Student: Which surface of the target does this antibody Fv cover? The target is a ThiS family protein from unclassified Chloroflexota.

Its sequence is: MNVLVEFAGISRVLTGVRDLPFSLEPGTSYRDLIRQLGTRFPALVGQVITPDGDALIPENKIALNGRRMIQESEMDTFPCEGDRLVLMSILAGG

The starting design is: VH: QVQLVESGGGVVQPGGSLRLSCAASGFTFSKATMHWVRQVPGKGLEWVAIIFDIGGLAYYADSVQGRFTISRDNSKKTLFLRMNSLRAEDTAVYYCAKDDEDTNTIAYWGQGTLVTVSS VL: DIQMTQSPSTLSASVGDRVTITCRASQGVRNEVAWYQQKPGKAPKLLIYKASSLQSGVPSRFSGSGSGTEFTLTITSLQPEDFATYYCQQEYTGTTFGQGTKVEIK

Tutor: It covers strands and neighbouring loops, including the target stretch from Asn65 to Met69, a nonpolar patch around Met88, and the loop bearing Cys80 and Asp83. Numbering runs sequentially along each chain, without an antibody scheme. Every structure and binding change here comes from computational prediction, not measurement. Each variant is compared with the best design so far, the reference.

Student: What does heavy Y59K do in CDR-H2?

Tutor: It is predicted to be neutral. Heavy Tyr59 rests against target Gly66 and Arg84 and hydrogen-bonds to the latter, whereas lysine forms a salt bridge with target Glu6. One interaction may compensate for the others. The starting design remains the reference.

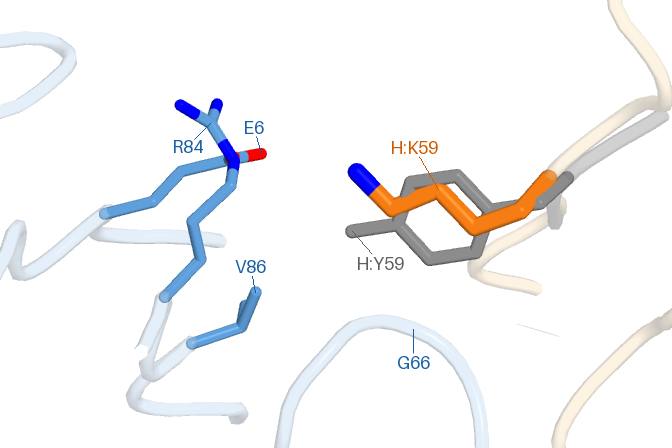
Heavy Y59K near target Glu6, Gly66 and Arg84, with the old side chain gray, the new one orange and target residues blue. Dashes in these pictures mark polar contacts in a single prediction; the description keeps to bonds found in a majority of the models.

Student: And heavy G56Y with light G94K?

Tutor: This pair is predicted to be beneficial and becomes the reference. Heavy Gly56 has no steady contact, but tyrosine reaches target Ala8 and Gly9 and hydrogen-bonds to the Ser89 backbone. In CDR-L3, light Lys94 keeps glycine's backbone bond to target Asn65. Elsewhere, heavy Tyr59 releases target Arg84, and light Thr95 loses its hydrogen bond to target Arg67. The added packing may help, though neither replacement is isolated.

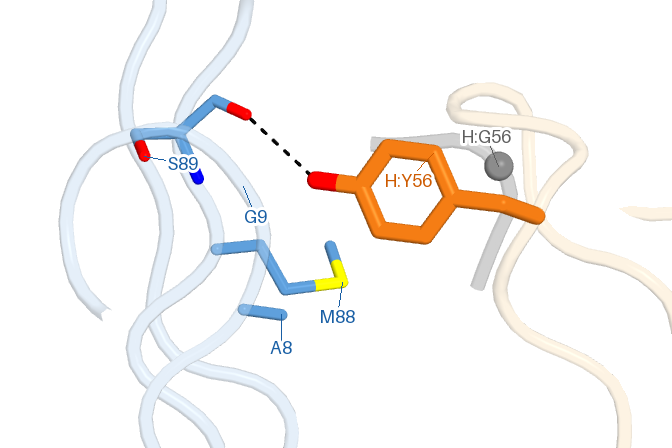
Heavy G56Y beside target Ala8, Gly9 and Ser89.

Student: How about heavy L57Y plus light R30L?

Tutor: The combination is predicted to be deleterious, so it is dropped. Heavy Tyr57 retains leucine's contact with target Met88 and adds Ala8 and hydrogen bonds to the Gly9 and Ser89 backbones, but heavy Tyr56 loses Ala8. In CDR-L1, light Leu30 still meets target Cys80 but lacks arginine's bond to the Phe78 backbone. Either loss could matter.

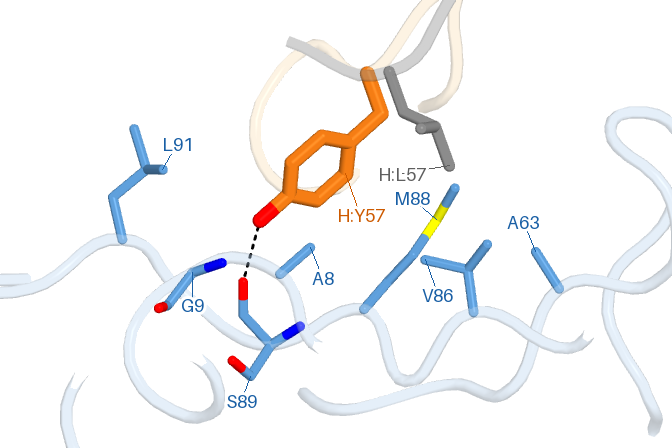
Heavy L57Y with target Ala8, Gly9, Met88 and Ser89.

Student: What follows from light K50N in CDR-L2?

Tutor: Predicted binding is about unchanged, and the reference stands. Light Lys50 sits near the similarly positive target Arg68, while asparagine makes no lasting contact. Any repulsion there seems to cost little.

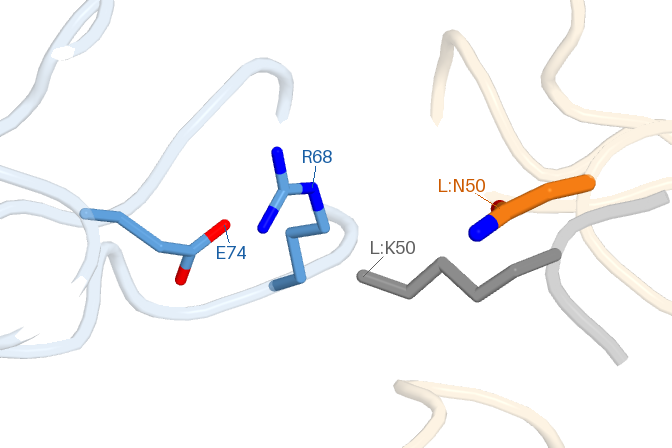
Light K50N near target Arg68 and Glu74.

Student: And light T93K in CDR-L3?

Tutor: That replacement is predicted to be beneficial and joins the reference. Threonine and lysine both lie against target Asn65, so the contacts do not explain the gain. Positive charge might suit the target's acidic Glu81 and Asp83 loop, but no salt bridge appears.

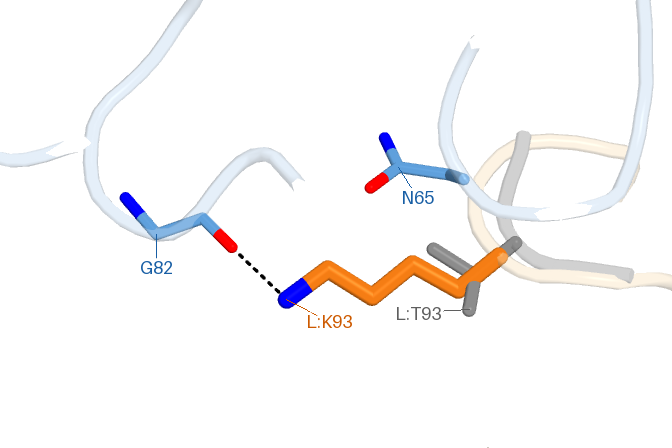
Light T93K beside target Asn65 and Gly82.

Student: What about heavy H35N with light Y92W?

Tutor: Together they are predicted to be deleterious, and neither is kept. Heavy His35 in CDR-H1 grazes target Arg67; asparagine has no steady contact. Light Tyr92 hydrogen-bonds to target Asp83 and, through its backbone, Asn65, whereas tryptophan only brushes them. Losing those bonds is a plausible cause, although the heavy replacement may contribute.

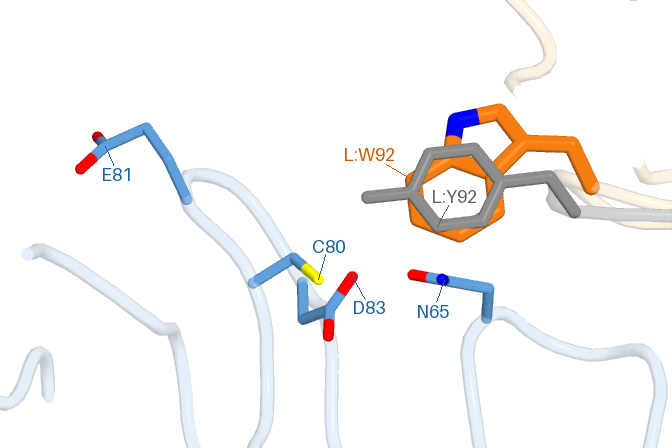
Light Y92W with target Asn65 and Asp83.

Student: How do light K50T and K94D fare?

Tutor: They are predicted to be strongly deleterious and are discarded. Light Thr50 removes the like charge near target Arg68, light Asp94 preserves the backbone bond to target Asn65, and heavy Tyr59 regains target Arg84. None of this explains the drop. Since light K50N is neutral, I suspect the charge reversal at 94, without excluding the threonine.

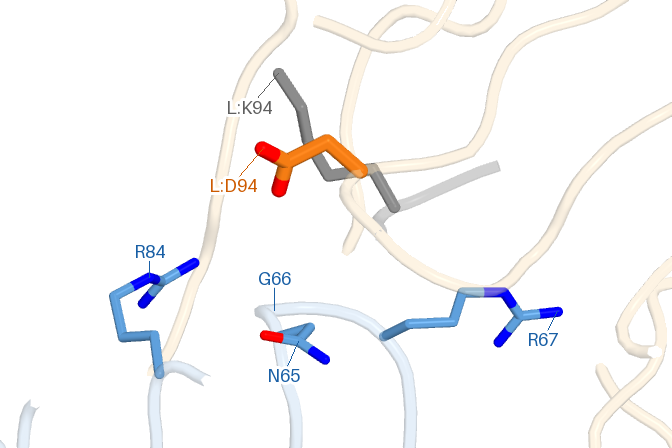
Light K94D near target Asn65, Arg67 and Arg84.

Student: What if heavy D53S, I54L and Y59E come together?

Tutor: The net effect is predicted to be neutral, leaving the reference alone. Heavy Ser53 gives up the salt bridge to target Lys61 and just skims Met69. Heavy Leu54 keeps target Met88 and adds Ser89, while heavy Glu59 keeps target Gly66 and gains a salt bridge to Arg84. Gains and losses may cancel.

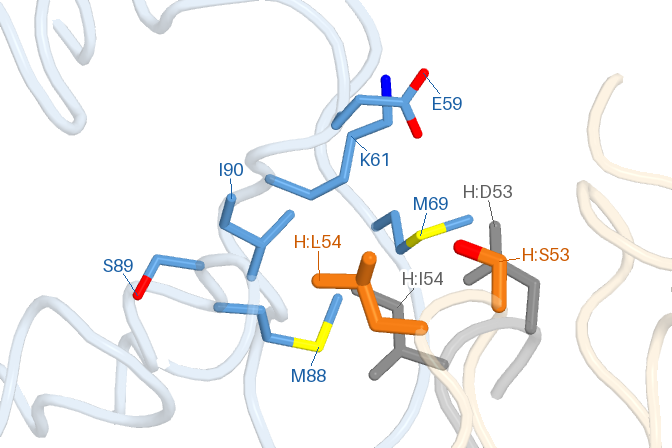
Heavy I54L and D53S with target Lys61, Met69, Met88 and Ser89.

Student: And heavy L57Y by itself?

Tutor: Alone, it is predicted to be deleterious, so leucine stays. Beyond target Met88, tyrosine reaches Ala8 and Leu91 and bonds to the Gly9 and Ser89 backbones. However, heavy Tyr56 loses its hold on Ala8 and Ser89. The adjacent rings apparently compete for one site, so a residue can gain contacts at the interface's expense.

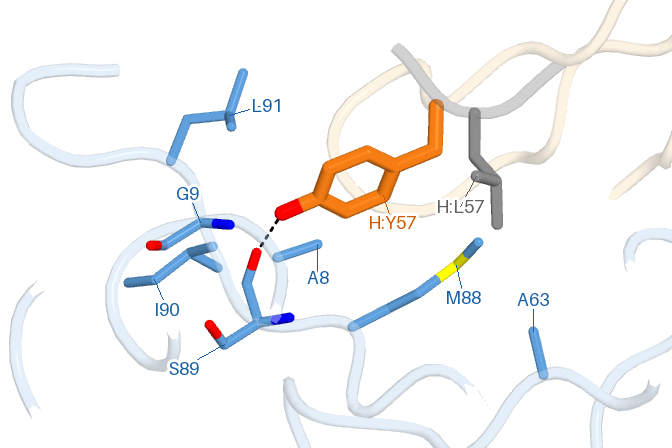
Heavy L57Y among target Ala8, Gly9, Met88, Ser89 and Leu91.

Student: What happens with heavy Y56D?

Tutor: This variant is predicted to be neutral and is not adopted. Aspartate abandons tyrosine's contacts with target Ala8, Leu91 and Ser89. Meanwhile, heavy Ile54 settles against target Lys61 and Met69, perhaps compensating.

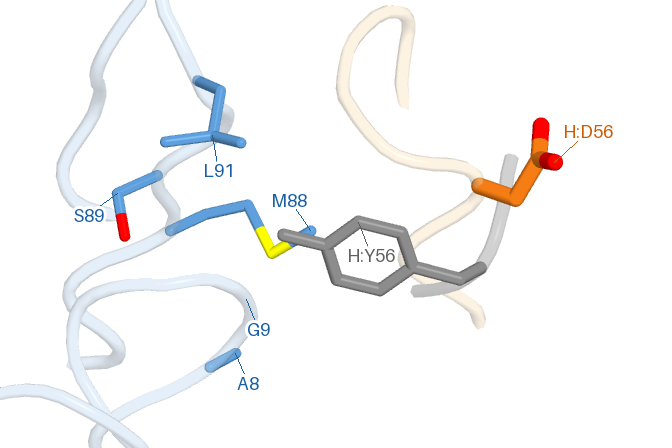
Heavy Y56D near target Ala8, Ser89 and Leu91.

Student: And light R30Y?

Tutor: It too is predicted to be neutral, so the reference keeps arginine. Tyrosine maintains contact with target Cys80 without the bond to the Phe78 backbone, suggesting that this bond is dispensable.

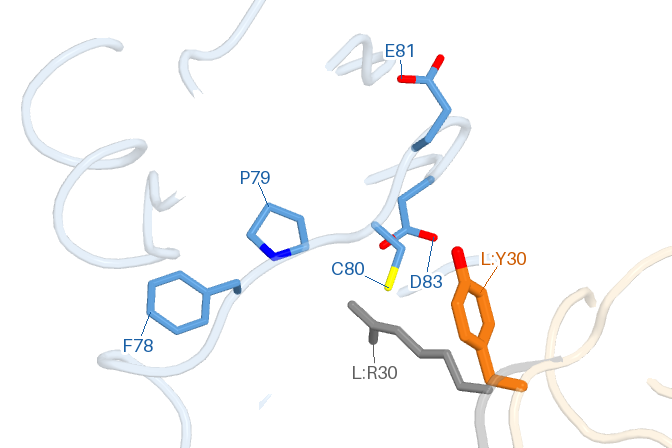
Light R30Y beside target Phe78 and Cys80.

Student: How about heavy Y56N with light Y92N?

Tutor: The prediction is again neutral, and both tyrosines stay. Heavy Asn56 loses target Ala8, Leu91 and Ser89. Light Asn92 loses the bonds to target Asn65 and Asp83, merely grazing Asn65, and light Lys50 is no longer near target Arg68. The contacts do not readily explain this tolerance, which weakens the idea that lost bonds alone account for the variant containing light Y92W.

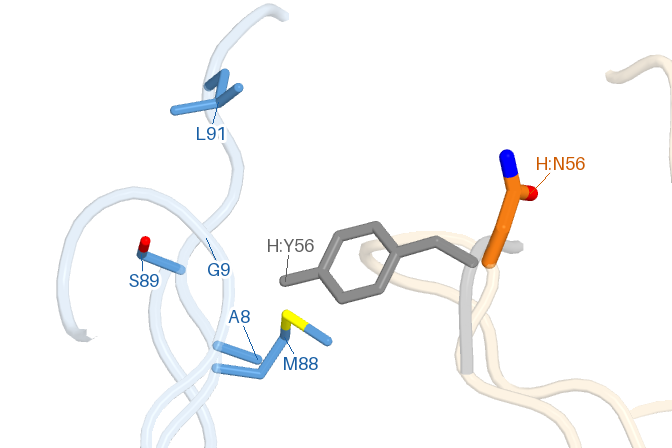
Heavy Y56N with target Ala8, Ser89 and Leu91.

Student: What do heavy Y59F and light T95L do?

Tutor: They are predicted to be deleterious and are set aside. Heavy Phe59 extends its packing from target Gly66 to Ala63 and Val86, and light Leu95 meets target Arg67 as threonine does. Yet heavy Asp53 loses its salt bridge to target Lys61, and heavy Tyr56 loses target Ala8 and Ser89. Either replacement may shift how CDR-H2 sits.

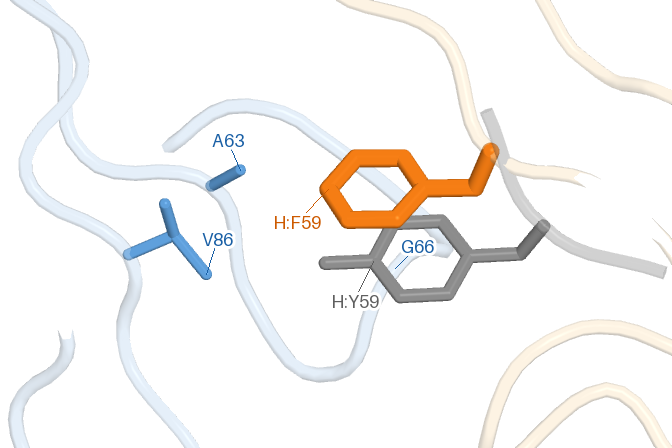
Heavy Y59F beside target Ala63, Gly66 and Val86.

Student: And heavy F52Q with heavy Y56G?

Tutor: This pair is predicted to be strongly deleterious, and the reference holds. The variant cannot be placed reliably on the target, so its contacts are unknown. In the reference, heavy Phe52 lies across target Gly66 through Met69, and heavy Tyr56 meets target Ala8, Ser89 and Leu91. Other designs manage without Tyr56, making the loss of Phe52's broad nonpolar ring the likelier cause, though it is not isolated.

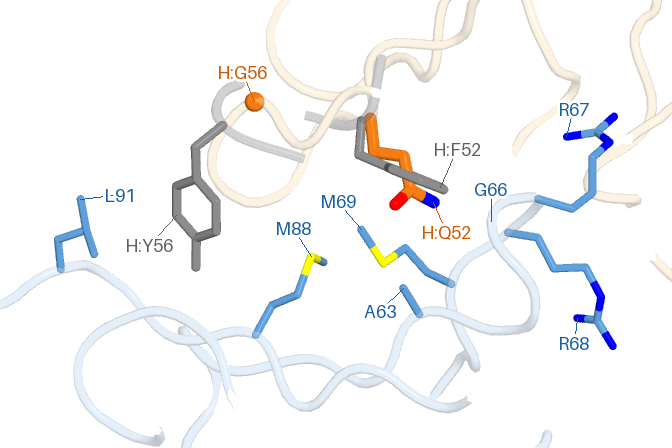
Heavy F52Q and Y56G superimposed on the reference's pose, with target Gly66 through Met69, Met88 and Leu91.

Student: What about heavy D53E and I54V with light R30I?

Tutor: The set is predicted to be beneficial and becomes the reference. The longer heavy Glu53 preserves the salt bridge to target Lys61 and adds packing against Met88, which the smaller heavy Val54 still touches. Light Ile30 keeps target Cys80 but loses the Phe78 backbone bond. A better fit around Met88 is plausible, but no single replacement can take the credit.

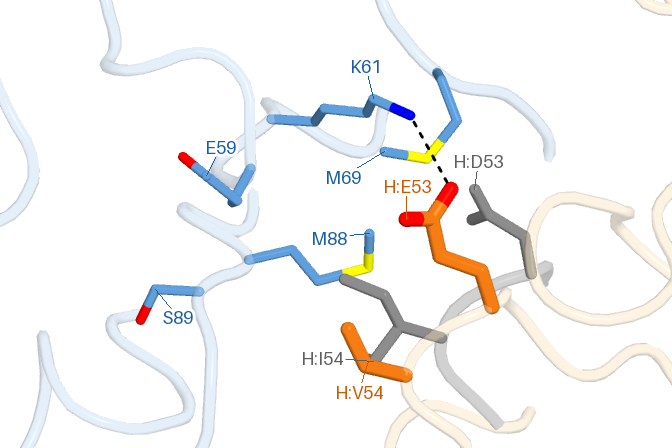
Heavy D53E and I54V near target Lys61, Met69 and Met88.

Student: Which design is best overall?

Tutor: That last one, carrying heavy D53E, I54V and G56Y with light R30I, T93K and G94K. Its predicted binding is far better than the start's, and its interface is modelled with confidence.

Its sequence is: VH: QVQLVESGGGVVQPGGSLRLSCAASGFTFSKATMHWVRQVPGKGLEWVAIIFEVGYLAYYADSVQGRFTISRDNSKKTLFLRMNSLRAEDTAVYYCAKDDEDTNTIAYWGQGTLVTVSS VL: DIQMTQSPSTLSASVGDRVTITCRASQGVINEVAWYQQKPGKAPKLLIYKASSLQSGVPSRFSGSGSGTEFTLTITSLQPEDFATYYCQQEYKKTTFGQGTKVEIK

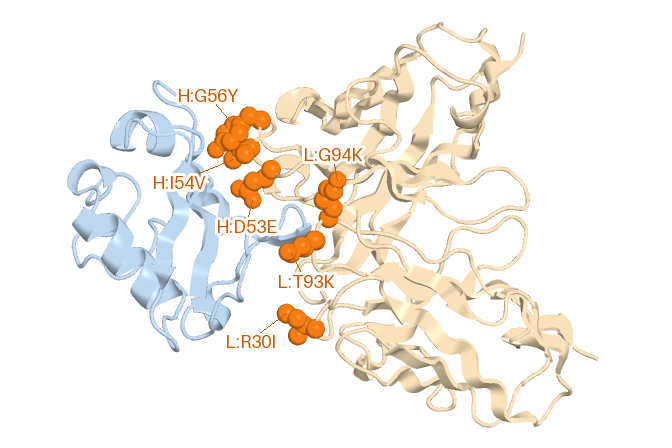
The final complex, with the target pale blue, the binder pale orange and side chains differing from the start as orange spheres.

Student: So what does this target want from a binder?

Tutor: The predictions favor an aromatic ring at heavy 52 across target Gly66 through Met69, an acid at heavy 53 facing target Lys61, and aliphatic side chains at heavy 54 and 57 against target Met88. Heavy Asp99 and light Glu91 pair with target Arg67, although no variant tests them. Near target Asn65, lysine is favored at light 93 and, less certainly, 94. Heavy 56 and light 30 accept varied side chains.

The predictions argue against tyrosine at heavy 57 beside Tyr56. From combined replacements only, they also caution against losing heavy Phe52, putting aspartate at light 94, pairing heavy Asn35 with light Trp92, and pairing heavy Phe59 with light Leu95.